Client: What surface does my minibinder cover on this superfamily II DNA or RNA helicase from Desulfovibrionaceae?

The target, possibly a single domain: MAEDWNIIFSYTRKQAIEDGVLIDVTEQANRLGFKVNTCVTGHLYGDYLAPPAGLAGEGQSLEGRLHDLLFRTLIAAKSSSAGDRVEFDVLFLMKPGRWDTVHVLAIMGPGDHGEPVLTIMLPEDE

The starting binder: MMMHIYEDDEYYYLYMMIVMDDGETLEDVRKIAEEEAKKLGGDYEIDDDPNYIPLVTVYRKKQ

Backbone model:
């Protein structure tokens, strides 16, 4: 029995992970002190975490970019008042010599069983 | 929008992670949780495992 308060048609977090709408990054998040199931949206993952073509040789990796995202999430949470959401900027190298400033949102909410989960997304993914 | 209050058939509730700054303690986390519980008119629980960022659940039982 699945329950999702914020989705009218009972589309579950489990289904979203299976569909690639959410990418489970909990292992990496745990290493930085986040206890809860943690996902990034497929949109954020595909546009910014996966290194653009031609940058793999520039020391860019998915794992490094994910770490940077999670670390910036932690810093934003530390700097904010207590709450269930934070907004912050992350810089991503997109071409040699060009860094994009990307606006990011991280929200705590209920998972499929009411447990706390963290989702990190682009503002348009909200 | 400030904080999202969630609900199921029995409860209103919200979650918070509280990253402690230098000099803050679990007492500071508890005081924040108490304030938010008072605002909601309910109670709170803290998961304070020292390996993780403190996690607060604030909840109120529906009438």
């Amino acid at each position: 029995m699945a329950e999702d308060w914020n989705i009218i048609f009972s589309y579950t977090r489990k289904q979203a992970i299976e569909d690639g709408v959410l990418i489970d990054v909990t292992e990496q998040a745990n290493r930085l002190g986040f206890k809860v199931n943690t996902c990034v949206t497929g949109h954020l993952y595909g546009d910014y975490l996966a290194p653009p073509a031609g940058l793999a040789g520039e020391g860019q990796s998915l794992e490094g970019r994910l770490h940077d995202l999670l670390f910036r999430t932690l810093i934003a949470a530390k700097s904010s008042s207590a709450g269930d959401r934070v907004e912050f900027d992350v810089l991503f190298l997109m071409k040699p010599g060009r860094w994009d400033t990307v606006h990011v949102l991280a929200i705590m909410g209920p998972g499929d069983h009411g447990e706390p989960v963290l989702t990190i997304m682009l503002p348009e993914d909200e | 929008m400030m904080m999202h209050i969630y609900e199921d058939d029995e409860y209103y509730y919200l979650y918070m992670m509280i990253v402690m700054d230098d000099g803050e303690t679990l007492e500071d986390v508890r005081k924040i949780a108490e304030e938010e519980a008072k605002k909601l008119g309910g109670d709170y629980e803290i998961d304070d495992d020292p390996n993780y960022i403190p996690l607060v659940t604030v909840y109120r039982k529906k009438q």

Consultant: It covers the target's Gly33 to Val36 loop, the helix bearing Leu74, Ala77 and Lys78, the loop after it, and the strands around Met108 and Pro116. A computer model supplies every structure and binding change here; nothing is measured. Each mutant is compared with the reference, the best design so far.

Client: Binder Tyr11, in strand 2, has no steady target contact. In which direction does Y11F push predicted binding?

Consultant: Nowhere; it stays put. Phenylalanine makes no contact either, so the hydroxyl seems dispensable.

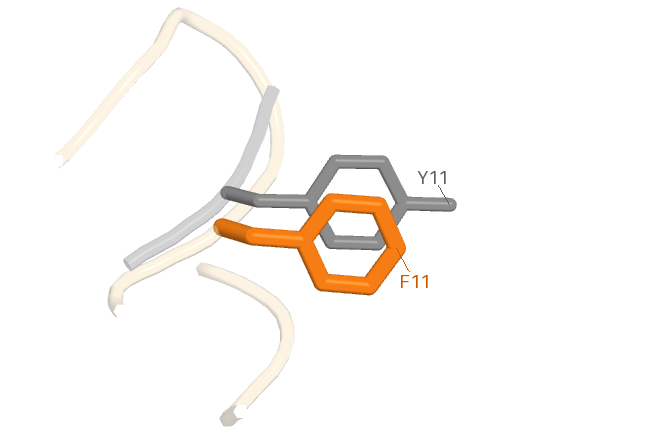
Y11F, with no target residue near enough to draw; close-ups show old side chains in gray, new ones in orange and target residues in blue. These views use one predicted model apiece and draw its polar contacts as dashes; some don't hold up in repeat predictions, and the text doesn't count them.

Client: Binder Glu7, in strand 1, also lacks steady contact. Will E7D+Y11Q let the binder engage more strongly?

Consultant: No, much less strongly in the model, which finds no reliable placement. The contacts don't explain it; the binder's own fold may suffer.

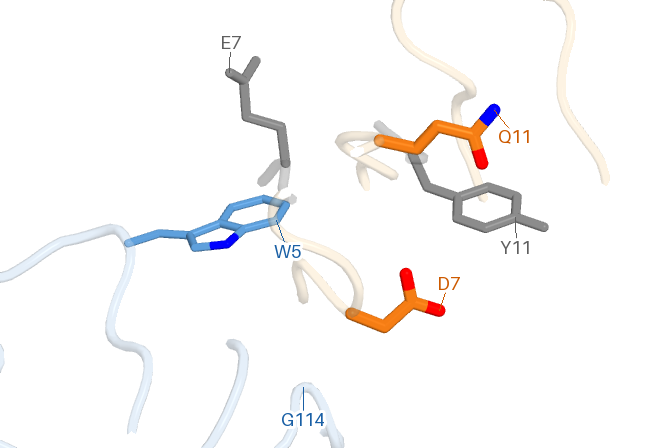
E7D+Y11Q laid onto the earlier pose, with target Trp5 and Gly114.

Client: Binder Tyr6 hydrogen-bonds to target Met108's backbone and meets Gly109 and Pro110; loop residue Val19 meets target Leu74, Ala77 and Lys78. With Y6G+V19Y, would the binder hold more firmly?

Consultant: Yes, the prediction is firmer, making this the reference. Gly6 loses contact, while Tyr19 lies against Leu74 and Lys78. The binder shifts, and its Met1 forms backbone hydrogen bonds with target Ala77 and Ser80. The larger ring may suit that helix, but this pair can't isolate it.

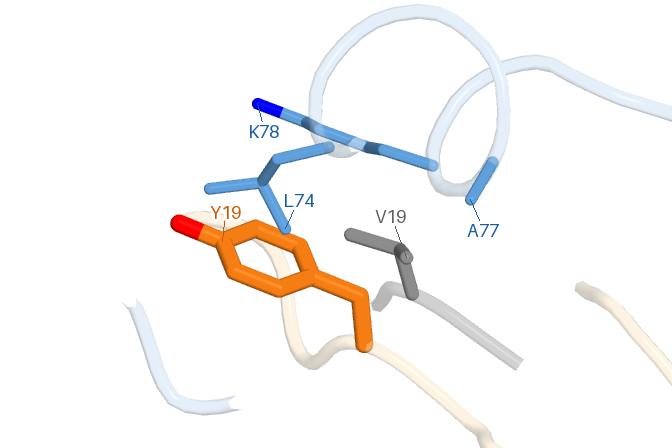
V19Y beside target Leu74, Ala77 and Lys78.

Client: Tell me what G6Y, at that now contactless position, does to affinity.

Consultant: It raises predicted affinity and is carried forward. Tyr6 covers target Pro110 and Gly114, and probably steadies its strand better than glycine. Only V19Y now differs from the start, so that substitution helps by itself.

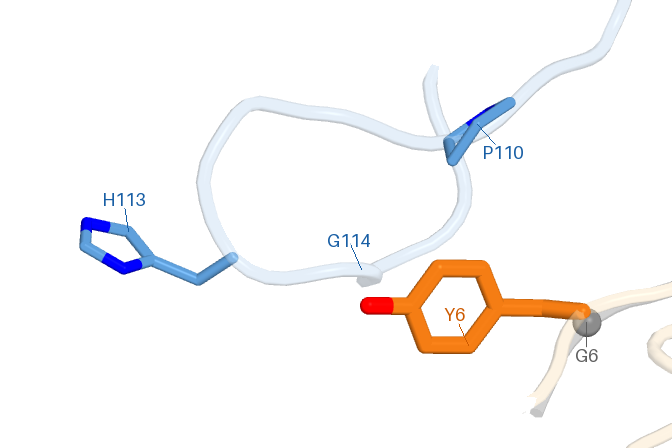
G6Y with target Pro110, His113 and Gly114.

Client: Binder Ile53, in a loop, contacts target Gly33 and Phe34, with a backbone hydrogen bond to Gly33. Which way does I53V push binding?

Consultant: Sharply downward in the prediction, with no dependable pose. Valine offers less nonpolar surface, but that hardly explains so large a fall.

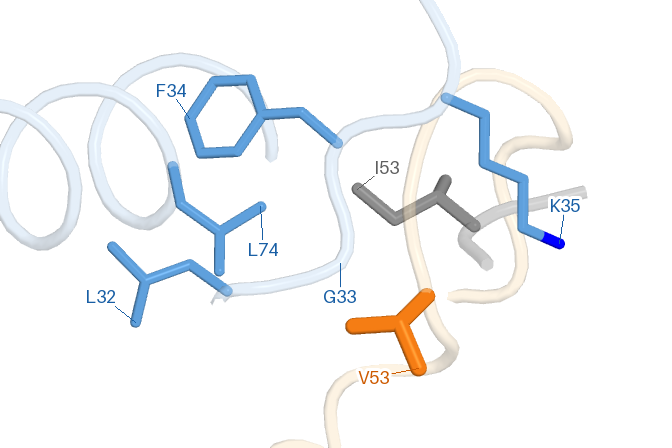
I53V with target Leu32 to Lys35 and Leu74.

Client: Binder His4, in strand 1, rests against target Met108, Gly109 and Pro110. Will H4R strengthen engagement?

Consultant: No, modelled binding is far weaker. Arg4 only grazes target Asp84 and Glu126, the binder moves, and its Met1 loses the bonds to Ala77 and Ser80. A long, charged side chain probably suits that nonpolar patch poorly.

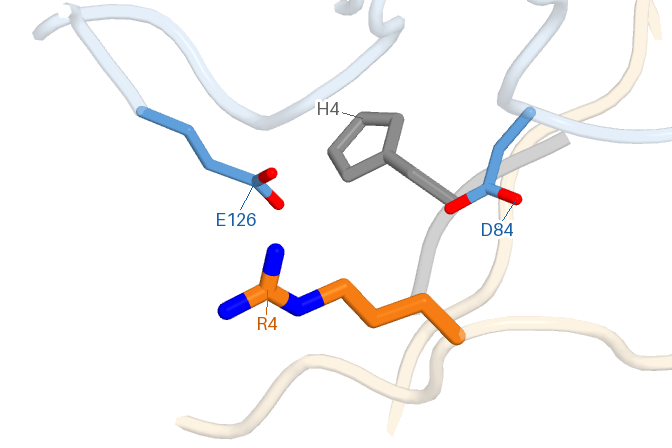
H4R with target Asp84 and Glu126, the old binder laid onto the new pose.

Client: Binder Asp49, in a loop, just brushes target Lys35. Would D49S give a firmer hold?

Consultant: No, about the same is expected. Ser49 hydrogen-bonds to Lys35, perhaps merely offsetting the lost charge attraction.

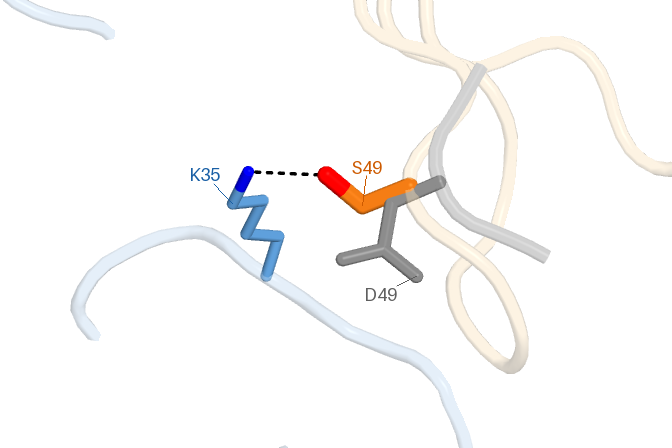
D49S beside target Lys35.

Client: Binder Met2 nestles among target Ala77, Arg85, Val86, Met108 and Leu118; binder Asp21 skims Lys78. What does M2R+D21E do to affinity?

Consultant: It lowers computed affinity greatly, leaving the placement uncertain. I suspect arginine's charge in a largely hydrophobic site beside Arg85, though D21E may contribute.

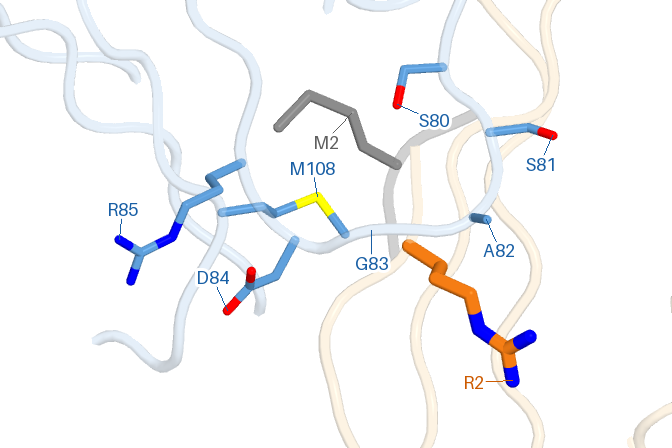
M2R with target Ser80 to Arg85 and Met108.

Client: Binder Tyr19 touches target Leu74, Ala77 and Lys78; loop residue Tyr52 spans target Asn30, Gly33, Phe34 and Lys35. Where does Y19W+Y52F send binding?

Consultant: Far downward, the model says. The pose changes: Trp19 retains only Ala77, Phe52 loses Asn30, and binder Met1's bonds to Ala77 and Ser80 disappear. The added bulk or the missing hydroxyl could be responsible.

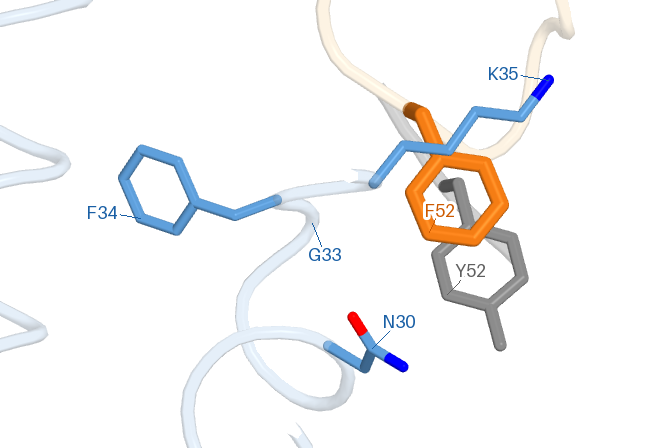
Y52F with target Asn30, Gly33, Phe34 and Lys35.

Client: At those same tyrosines, will Y19T+Y52A make engagement stronger?

Consultant: No, predicted engagement is much weaker, and no convincing arrangement emerges. Removing both rings presumably leaves too little covering the target's helix and loop.

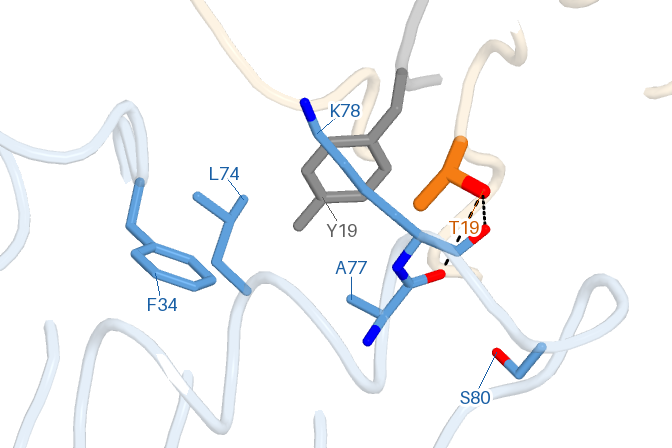
Y19T with target Phe34, Leu74, Ala77, Lys78 and Ser80.

Client: Binder Tyr6 still covers target Pro110 and Gly114. Would Y6F hold more firmly?

Consultant: No, about as firmly in the model. Phe6 keeps the same partners, suggesting the hydroxyl adds little.

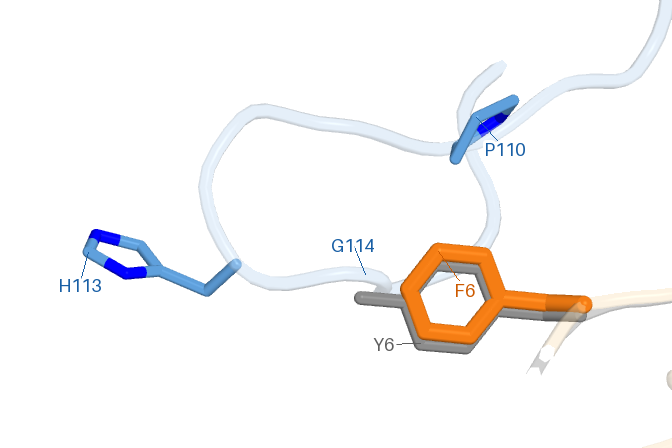
Y6F with target Pro110, His113 and Gly114.

Client: Binder His4 remains against target Met108, Gly109 and Pro110. Tell me what H4L does to affinity.

Consultant: It raises predicted affinity and becomes the reference. Leu4 keeps those partners and adds Pro116, while binder Tyr15 regains a hydrogen bond to target Gly114's backbone. A hydrophobic side chain likely fits better between methionine and prolines.

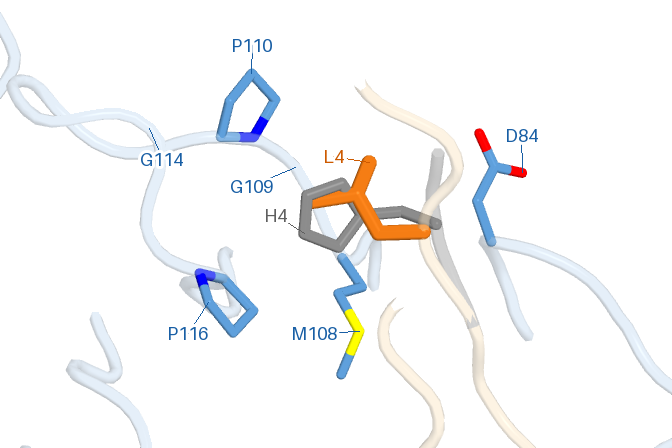
H4L with target Met108, Gly109, Pro110 and Pro116.

Client: Binder Met17, in strand 2, bridges target Phe34 and Met108. In which direction does M17I push binding?

Consultant: Downward, by prediction. Ile17 keeps Met108 but misses Phe34, which binder Tyr52 also loses. The shorter, branched side chain probably lacks methionine's reach.

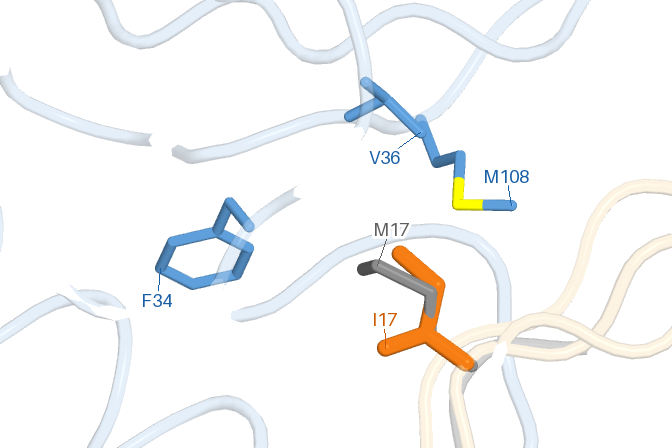
M17I with target Phe34, Val36 and Met108.

Client: Binder Tyr52 lies along target Asn30 and Gly33 to Lys35. Will Y52D strengthen engagement?

Consultant: No, computed binding weakens greatly. Asp52 forms a salt bridge with Lys35 but abandons the other partners. The charge pair apparently can't replace the ring's broad coverage.

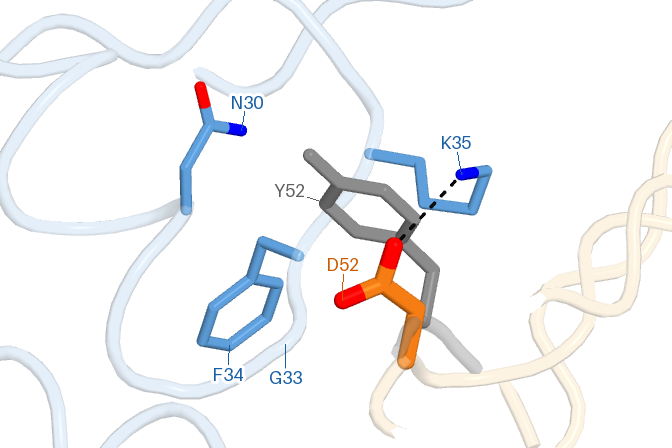
Y52D with target Asn30, Gly33, Phe34 and Lys35.

Client: Binder Tyr19 now meets target Leu74 and Lys78, and Asp49 scarcely reaches Lys35. Would Y19W+D49E give a firmer hold?

Consultant: Yes, the modelled hold is firmer, and both are carried forward. Trp19 adds Phe34 and Ala77, the longer Glu49 forms a salt bridge with Lys35, and binder Met1 gains backbone bonds to target Lys78 and Ala82. Neither substitution can take sole credit. Tryptophan evidently can fit, which casts suspicion on Y52F earlier, although the background differed.

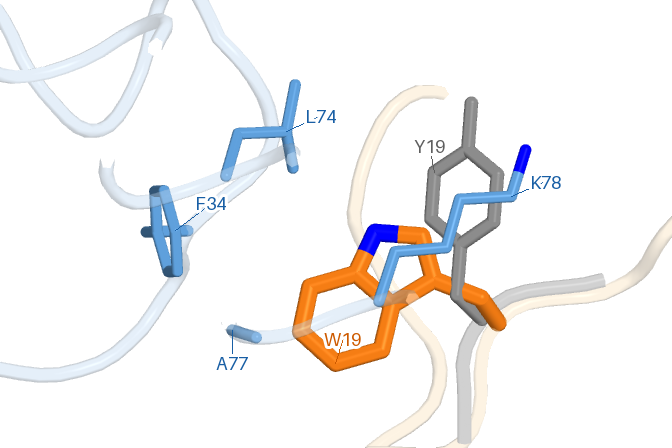
Y19W with target Phe34, Leu74, Ala77 and Lys78.

Client: Binder Tyr6 touches target Pro110 and Gly114, and Ile53 touches Gly33 and Phe34. What does Y6A+I53V do to affinity?

Consultant: It leaves predicted affinity about unchanged, so the reference stays. Ala6 loses contact, and Val53 keeps only the backbone bond to Gly33. Given valine's earlier result, its effect seems to depend on context; perhaps the improved interface now compensates.

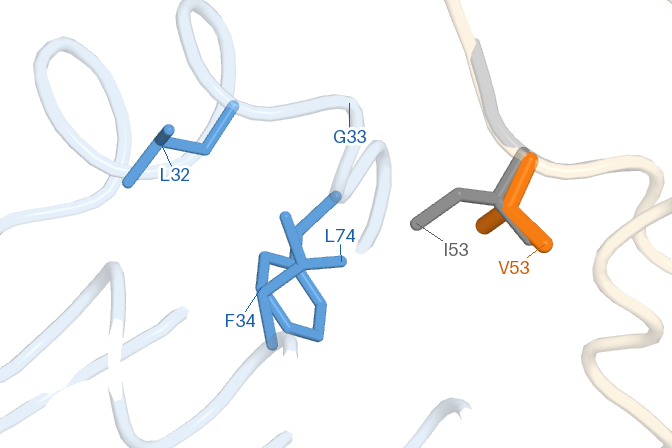
I53V with target Leu32, Gly33, Phe34 and Leu74.

Client: Binder Met2 contacts target Ala77, Asp84, Arg85, Met108 and Leu118; Met17 contacts Phe34 and Met108. Which way does M2N+M17W push binding?

Consultant: Steeply downward in the prediction. Trp17 adds Val36 and Pro116, but Asn2 leaves methionine's site for Ala82 and hydrogen bonds to Gly83, and binder Met1's backbone bonds rearrange. Emptying that hydrophobic site may be the cost, or tryptophan may crowd the interface.

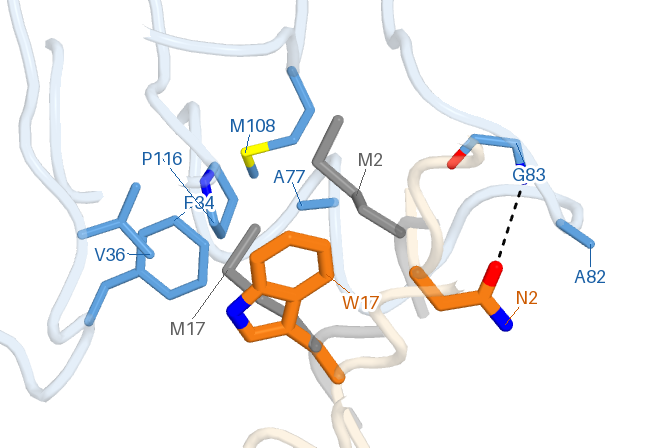
M2N+M17W with target Phe34, Ala77, Gly83, Met108 and Pro116.

Client: Which design is best overall?

Consultant: The one carrying H4L+V19W+D49E, with a confidently modelled interface and far better predicted binding than the start: MMMLIYEDDEYYYLYMMIWMDDGETLEDVRKIAEEEAKKLGGDYEIDDEPNYIPLVTVYRKKQ

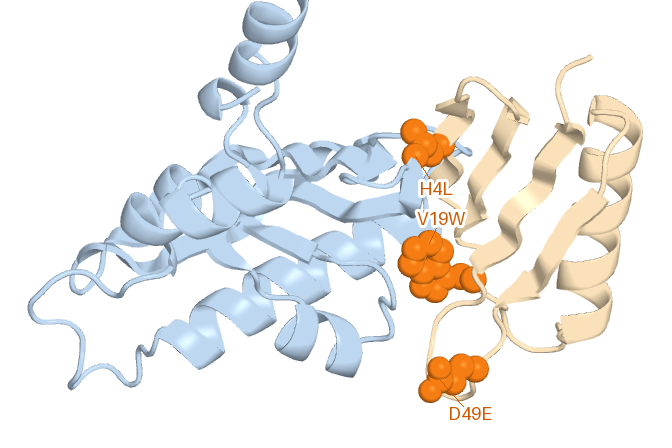
The final complex, target pale blue and binder pale orange, with side chains that differ from the start as orange spheres.

Client: So what does this target want?

Consultant: The predictions favor hydrophobic side chains around target Met108: methionine at binder positions 2 and 17, and leucine at 4. They favor a large aromatic at 19 against the target's helix, and tyrosine at 52 along its Gly33 loop.

At the edges, the best model has backbone hydrogen bonds from binder Met1 and Ile53, and salt bridges from binder Asp21 to target Lys78 and from Asp47 and Glu49 to Lys35. A ring at 6 beats glycine, though it seems less necessary in the final design.

The predictions argue against arginine at 4, isoleucine at 17 and aspartate at 52. Polar residues at 2 also look risky, though they appear only in paired substitutions. Above all, avoid trading broad nonpolar contact for an isolated polar bond.